A protein surface that mixes acidic side chains with exposed hydrophobic ones poses a double problem: a binder must cover the greasy groups without stranding the charges, which need water or a polar partner. This site, on a bacterial DUF6305 domain-containing protein, is such a surface, and the binder is a nanobody. All structures and binding changes here are computed predictions, unconfirmed by measurement.

Target sequence: MSITAMVNEFTAEQPFLITPAGQNPDAMMVKILAQKAGLNFTYDKFAMPDTLKNHKTLVLVAGGSSKGLGAANIDKDKELERINSLIAAAKKDSIKIITMHIGGKKRRGKLSDPFNRISAENASYLIVLKDGDEDGYFAEVAKQKKIALIYIEKIMEAGDILKTVFINQTK

Starting nanobody: QVQLVESGGGLVQAEGSLRLSCLVSGDLFVNSPLGWYRQAPGKQREFVARIILTSITYYADSVRGRFTISKDNSKKTLYLQMGSLQPEDTAVYYCRLESPPDYWGQGTQVTVSS

Folding the sequences together gives this model.
Amino acid sequence: MSITAMVNEFTAEQPFLITPAGQNPDAMMVKILAQKAGLNFTYDKFAMPDTLKNHKTLVLVAGGSSKGLGAANIDKDKELERINSLIAAAKKDSIKIITMHIGGKKRRGKLSDPFNRISAENASYLIVLKDGDEDGYFAEVAKQKKIALIYIEKIMEAGDILKTVFINQTK
Amino acid sequence: QVQLVESGGGLVQAEGSLRLSCLVSGDLFVNSPLGWYRQAPGKQREFVARIILTSITYYADSVRGRFTISKDNSKKTLYLQMGSLQPEDTAVYYCRLESPPDYWGQGTQVTVSS
């Protein structure tokens, strides 16, 4: 067994920033799960690169919601620009990106997949509800980009994964 | 390509203990959820235990407190430590690696005598 075959689980640092990529309500569930896990984070539906300052990790909750975009008075293209700007800022500052797709089948398709693609392709780690990946899209992105991917069967499992992934830094 | 091979089954007396192993080939072991299922004759396969990463565990109510799932990432091996075994635990035990599609082992027989 070579030393390069050593097995490493993904870890990430707090504080982290949670934002929807596509103004979906799933991001609010991620906020609730992170809150219940006692994690150190900011939730901001309209986060911009300045919001990312003083955060060690960016959490993108991927999936388009026409209802959410309408309520936010932001069209799809402006939301894509927002997410791309966050991704660029995170990469510039070597901030890890965790992408979560927990909305399942209803967060796939024409509206959602542009957000899913930019979020997944630029992630260091993917947490995916299994029924949203029946076609293997996230698995193929993870393979191509050598991104760690974990499947969940129930949304509540995402909270346990976040608690395990995020390690405390010295306060 | 992923192959799963169970071992450690056998005949054990009631209240006894047994440890099952599942060796997994391939690159998916570390970050894919893993689980144990069992099937008694004439019954459907049923959930026993599930592990995500090394520390996130879930159990069927019928085995909670008696069985412990664990894994060793360096050995790519999933374990099921079974204690306080009862005749009702008699079944073929299968390991499962959860990715679309699921991968299953061929099973190992556990028989608990009264």

Numbering runs sequentially along each chain, without an antibody scheme. Mutations are always in the binder, and each mutant is built on and compared with the template, the best design so far.

What do p.Arg50Tyr and p.Glu98Arg do together? Arg50, in CDR2, lies against target Glu153 and forms a salt bridge with target Glu157. Glu98, in CDR3, sits near the like charge of Glu153.

Result: The mutant ranks far lower and has no reliable modelled pose. Losing the salt bridge may outweigh any relief from repulsion.

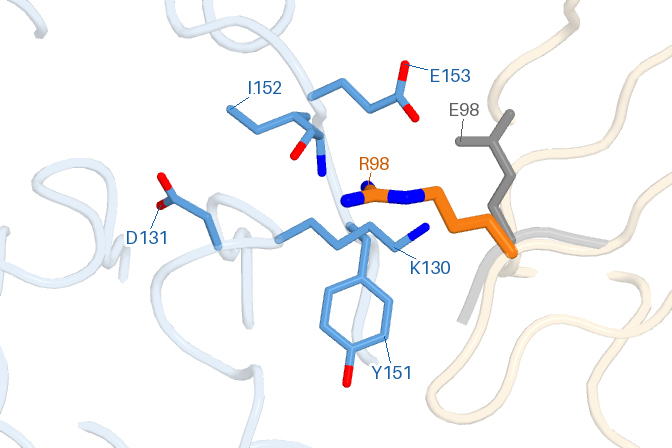
The p.Glu98Arg mutation overlaid on the template pose near target Lys130 and Glu153, with the old side chain gray, the new one orange and target residues blue. Here and below, any dashes link polar atoms that lie close in one sampled model; the discussion ignores those that don't recur across predictions.

How do p.Leu53Tyr and p.Ile56His fare? In CDR2, Leu53 touches target Thr164, while Ile56 rests on target Asp160 and Ile161.

Result: The pair is predicted to impair binding severely, and the binder's placement becomes uncertain. Rigid, partly polar rings may fit this helix less well than aliphatic chains.

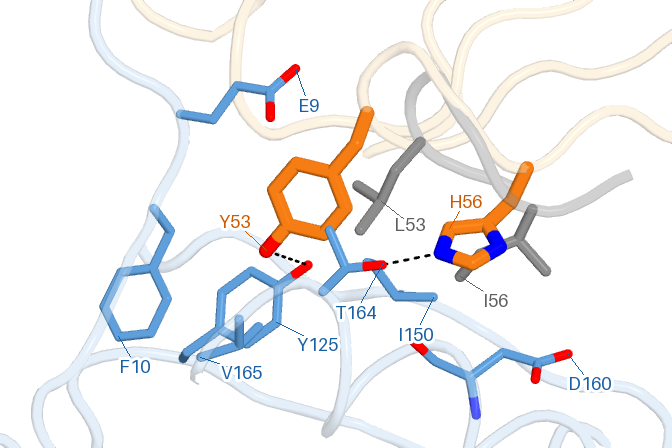
Mutations p.Leu53Tyr and p.Ile56His near target Ile150, Asp160 and Thr164.

What about p.Ile56Leu with p.Tyr58Lys? Ile56 contacts target Asp160 and Ile161; Tyr58 leans on target Glu157 and hydrogen-bonds to Asp160.

Result: This mutant scores below the template, with no dependable pose. Although lysine complements the acids in charge, it may be a poor substitute for tyrosine's ring and hydroxyl.

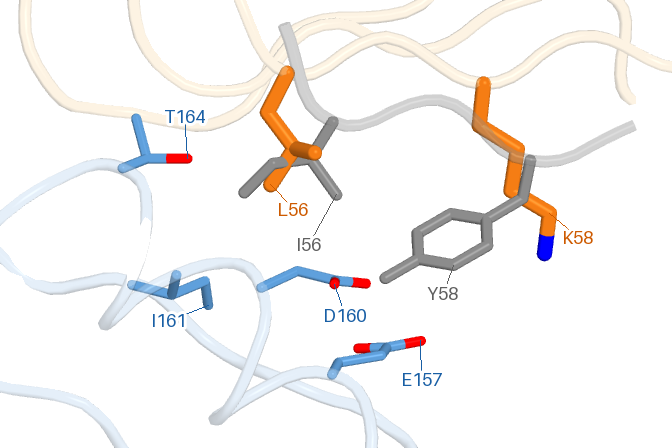
Mutations p.Ile56Leu and p.Tyr58Lys beside target Glu157, Asp160 and Ile161.

What follows from p.Arg50Phe and p.Ile56Trp? Arg50 pairs with target Glu157, and Ile56 covers target Asp160 and Ile161.

Result: A large predicted loss follows, and the contacts cannot be assigned. Phenylalanine cannot form a salt bridge, and tryptophan may crowd the helix.

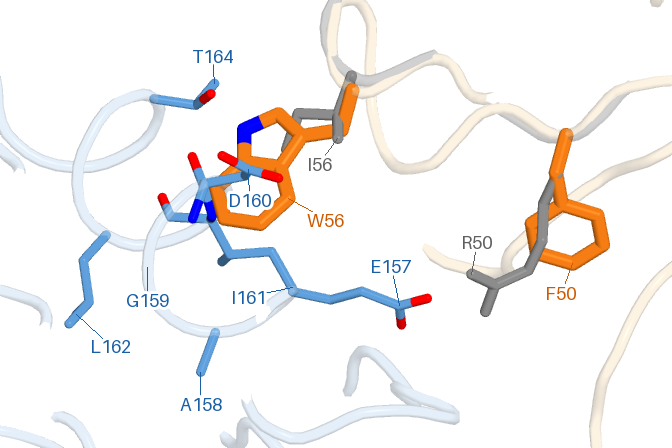
Mutations p.Arg50Phe and p.Ile56Trp overlaid on the template pose near target Glu157, Asp160 and Ile161.

How does p.Asn31Ser combine with p.Arg50Thr? Asn31, in CDR1, only grazes target Ala148, Leu149 and Ile150, while Arg50 meets target Glu153 and Glu157.

Result: The mutant is expected to be a much weaker binder and has no trustworthy pose. The missing arginine is again a plausible cause, though it is never changed alone.

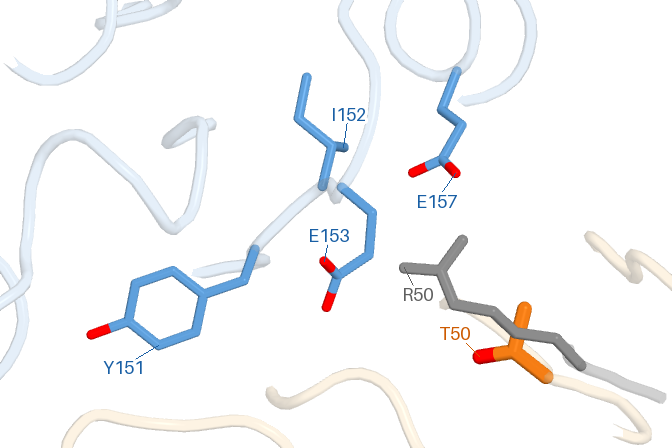
The p.Arg50Thr mutation near target Glu153 and Glu157.

What if p.Arg50Tyr accompanies p.Tyr58His? Both original residues contact target Glu157, and Tyr58 also hydrogen-bonds to target Asp160.

Result: It scores far below the template, leaving the complex poorly defined. Altering two partners of the acidic helix probably leaves its charges less well satisfied.

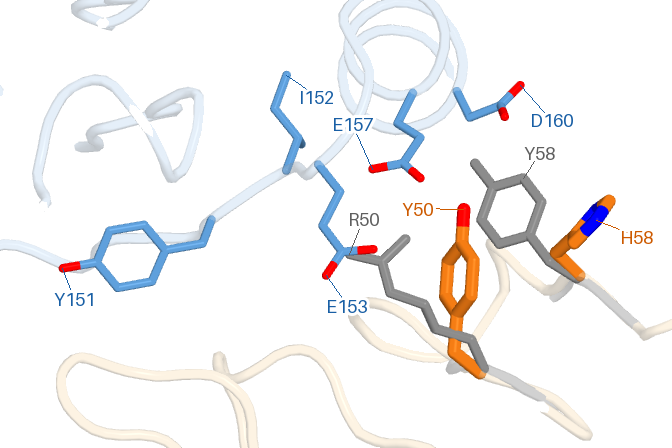
Mutations p.Arg50Tyr and p.Tyr58His overlaid on the template pose near target Glu153, Glu157 and Asp160.

What does p.Thr54His do alone? Thr54, in CDR2, touches target Glu9 and hydrogen-bonds to it through the binder backbone.

Result: The ranking is essentially unchanged, so the starting design remains the template. His54 keeps those contacts and adds a hydrogen bond to Glu9, but the pose shifts. CDR1 gains contacts with target Asn8 and Glu9, while some packing against target Tyr151, Glu153 and Ile161 disappears. These changes may cancel.

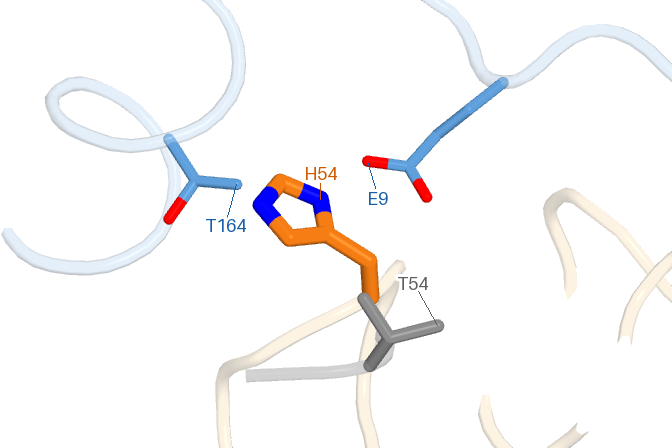
The p.Thr54His mutation with target Glu9 and Thr164.

What is the effect of p.Val30Leu? Val30, in CDR1, sits against target Val7 in the N-terminal helix.

Result: With a large predicted gain, this mutant becomes the template. Leu30 now contacts target Thr4, and binder Leu53 picks up Val7. Binder Asn31 hydrogen-bonds to the backbone of target Leu149 and pairs backbone to backbone with target Tyr151, although binder Arg50 loses its packing against target Glu153. The longer side chain seems to seat CDR1 better along the target strand.

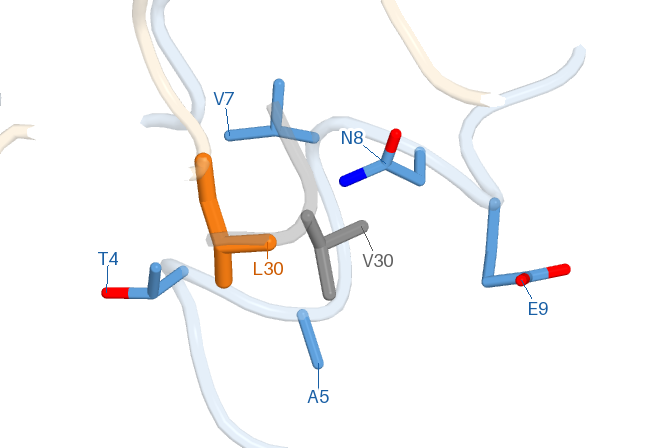
The p.Val30Leu mutation beside target Thr4, Val7 and Asn8.

How does this template respond to p.Ile52Leu and p.Ser55Gly? In CDR2, Ile52 contacts target Ile150 and Glu157, and Ser55 touches target Thr170.

Result: The mutant ranks far lower and cannot be placed with confidence. Leucine's different branching may spoil the fit, or glycine may loosen the loop.

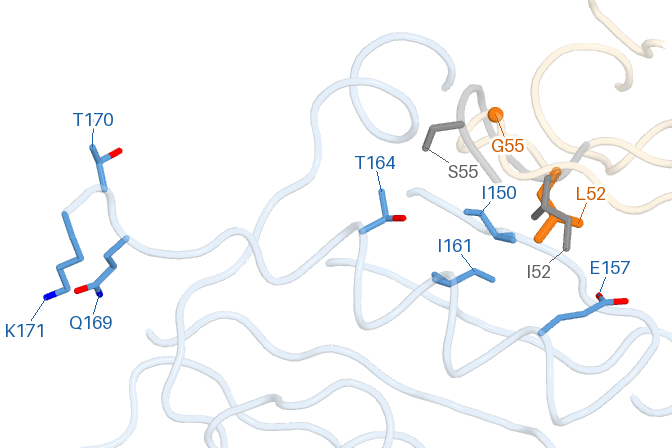
Mutations p.Ile52Leu and p.Ser55Gly near target Ile150, Glu157 and Thr170.

What happens with p.Leu53Tyr and p.Tyr58His? Leu53 now nestles among target Val7, Asn8, Ile150 and Ile161, while Tyr58 hydrogen-bonds to target Asp160.

Result: Much weaker binding is expected, and no clear pose emerges. Tyrosine may be too bulky for leucine's largely hydrophobic niche, and histidine may fall short of Asp160.

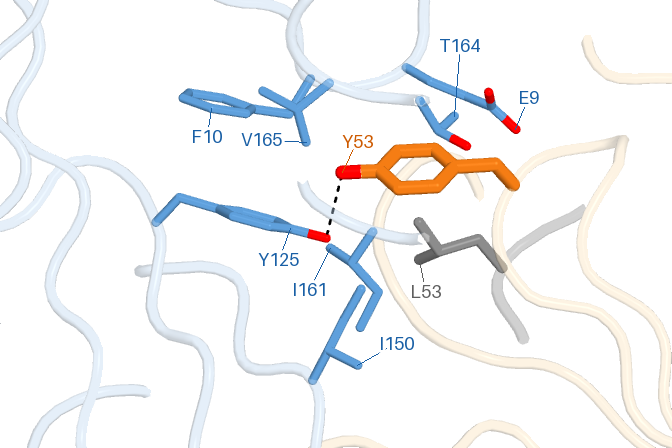
The p.Leu53Tyr mutation near target Ile150, Ile161 and Thr164.

Where do p.Asn31His and p.Ile56Val lead? Asn31 bonds to the backbone of target Leu149 and Tyr151, and Ile56 touches target Asp160 and Ile161.

Result: The mutant scores about level with the template and is not kept. His31 preserves both bonds and adds packing against Leu149, while binder Asn73 reaches target Thr4. Val56 retains Asp160 but loses Ile161. Both mutations may be tolerated, or their effects may offset each other.

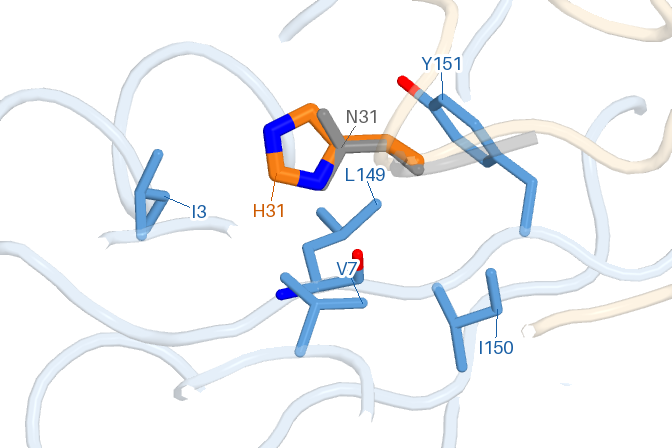
The p.Asn31His mutation alongside target Leu149, Ile150 and Tyr151.

What about p.Asn31Phe and p.Ile56Trp at the same positions? Again, Asn31 holds the target strand at Leu149 and Tyr151, and Ile56 meets the target helix at Asp160 and Ile161.

Result: The predicted loss is large, with no reliable geometry to inspect. Both mutants carrying Trp56 fare badly, which suggests crowding there without clearing Phe31.

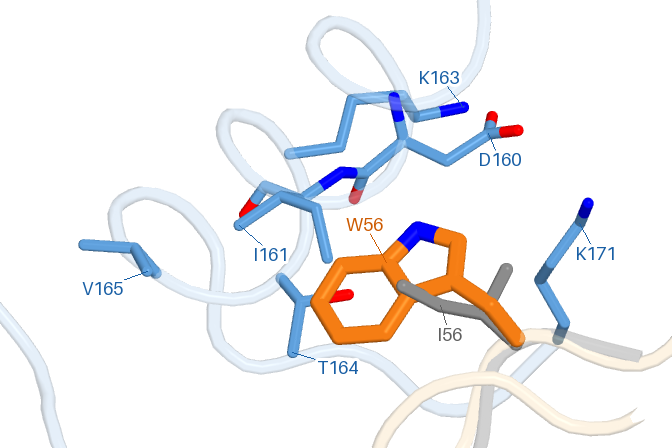
The p.Ile56Trp mutation overlaid on the template pose near target Asp160, Ile161 and Thr164.

How does p.Ile52Arg fare? Ile52 touches both the hydrophobic Ile150 and the acidic Glu157 of the target.

Result: This single mutation is predicted to impair binding greatly, and the pose becomes uncertain. Despite the nearby acid, the position probably needs compact nonpolar packing.

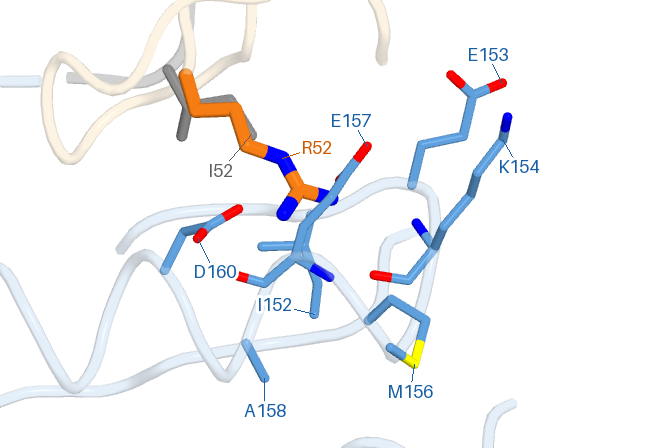
The p.Ile52Arg mutation overlaid on the template pose near target Glu153, Glu157 and Asp160.

What comes of p.Asn31Arg with p.Glu98Gly? Asn31 hydrogen-bonds to target Leu149 and Tyr151, while Glu98 lies near target Glu153.

Result: The mutant ranks higher and becomes the template. Arg31 gives up the Leu149 bond but lies along Leu149 and Tyr151, keeping the backbone pairing. Gly98 makes little contact. Binder Pro33 gains target Ile152 and Glu153, although binder Arg50 now sits near the like charge of target Lys154. Added packing, less repulsion from Glu153, or both could explain the gain.

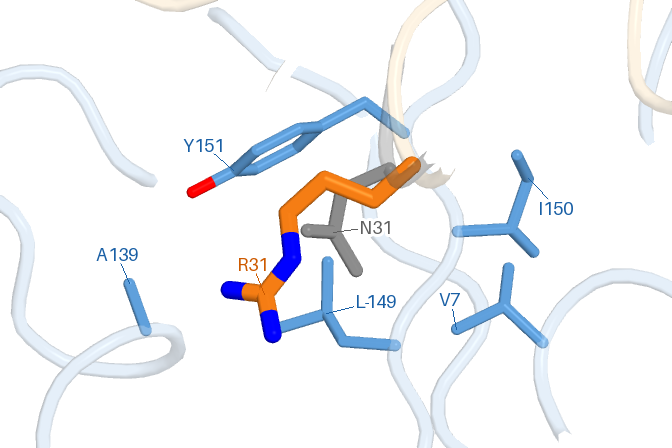
The p.Asn31Arg mutation beside target Leu149 and Tyr151.

What does p.Ser32Gly change? Ser32, in CDR1, only brushes target Ile150 and Tyr151.

Result: This mutant is expected to be a weaker binder. Gly32 makes the same faint contacts, but neighbouring Pro33 loses target Ile152. Serine may help hold the loop in shape.

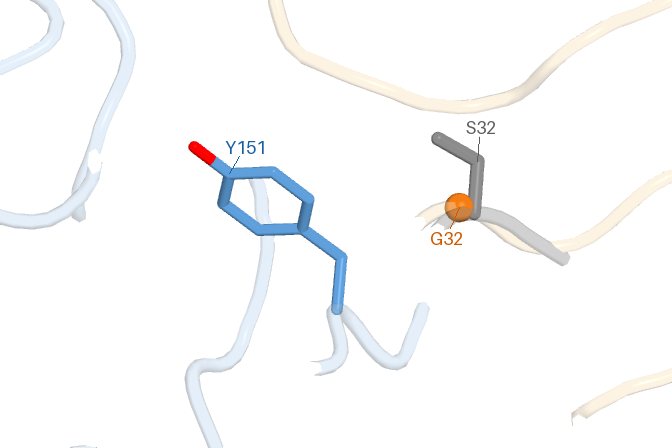
The p.Ser32Gly mutation near target Tyr151.

What happens when p.Arg31Asp reverses a charge? Arg31 rests against target Leu149 and Tyr151 and shares a backbone hydrogen bond with the latter.

Result: The mutant scores far below the template. The backbone bond survives, but residue 31 loses its packing and binder Pro33 loses target Ile152, even as binder Ile52 gains target Ile161. Aspartate probably suffers because it can neither pack like arginine nor donate a side-chain hydrogen bond like asparagine or histidine, and it adds negative charge near an acidic surface.

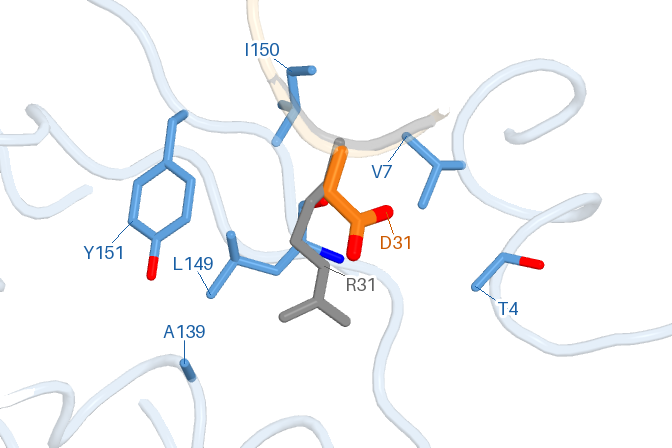
The p.Arg31Asp mutation with target Leu149, Ile150 and Tyr151.

How do p.Leu30Phe and p.Arg96Tyr fare together? Leu30 touches target Thr4, and its backbone hydrogen-bonds to target Asn8. Arg96, in CDR3, forms a salt bridge with target Glu153 but sits near the positive target Lys130.

Result: The pair is predicted to improve binding and is kept. Phe30 covers target Thr4 and Ala5, without the Asn8 bond. Tyr96 hydrogen-bonds to both Lys130 and Glu153 and rests against the latter. A neutral hydroxyl may suit these opposite charges better than arginine does, though Phe30's broader packing could equally be responsible.

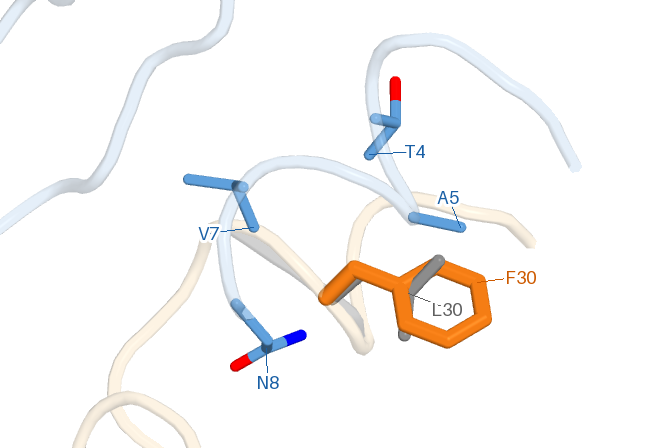
The p.Leu30Phe mutation beside target Thr4, Ala5 and Asn8.

That mutant is the best design overall, ranking far higher than the start with a confidently modelled interface. Its net mutations are p.Val30Phe, p.Asn31Arg, p.Arg96Tyr and p.Glu98Gly.

Final sequence: QVQLVESGGGLVQAEGSLRLSCLVSGDLFFRSPLGWYRQAPGKQREFVARIILTSITYYADSVRGRFTISKDNSKKTLYLQMGSLQPEDTAVYYCYLGSPPDYWGQGTQVTVSS

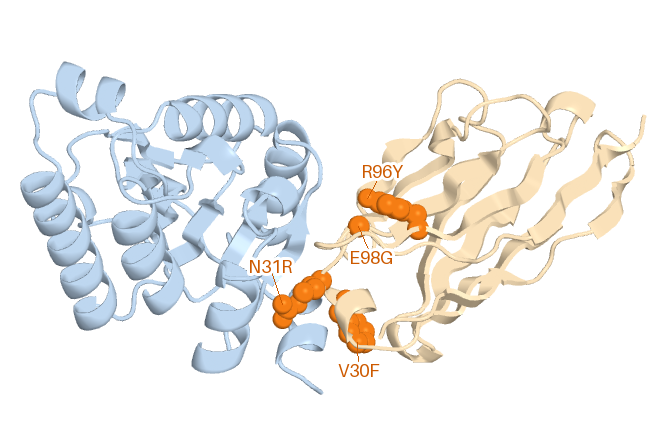
The whole final complex, with the target pale blue, the binder pale orange and side chains that differ from the start as orange spheres.

Against this target, the predictions favor a CDR1 that joins the N-terminal helix to the strand around target Tyr151. Binder position 30 prefers a hydrophobic side chain larger than valine. Position 31 does well with a long side chain that lies along the strand while the backbones pair, supported by Ser32 and Pro33.

In CDR2 they favor keeping Arg50 and Tyr58 as partners for the target's acids, and aliphatic residues at 52, 53 and 56 over the patch around target Ile150 and Ile161, though most of this evidence comes from paired mutations. In CDR3, the favored design has uncharged Tyr96 and Gly98 near target Lys130 and Glu153. It retains Ser99 and Pro100 against target Tyr151 and the Asp102 salt bridge to target Lys130, none of them tested by mutation.

The predictions argue against aspartate at binder position 31, glycine at 32 and arginine at 52 and, less certainly, against replacing Arg50 or Tyr58 or putting bulky rings at 53 and 56. On this acidic surface, added positive charge appears useful only where the side chain also fits.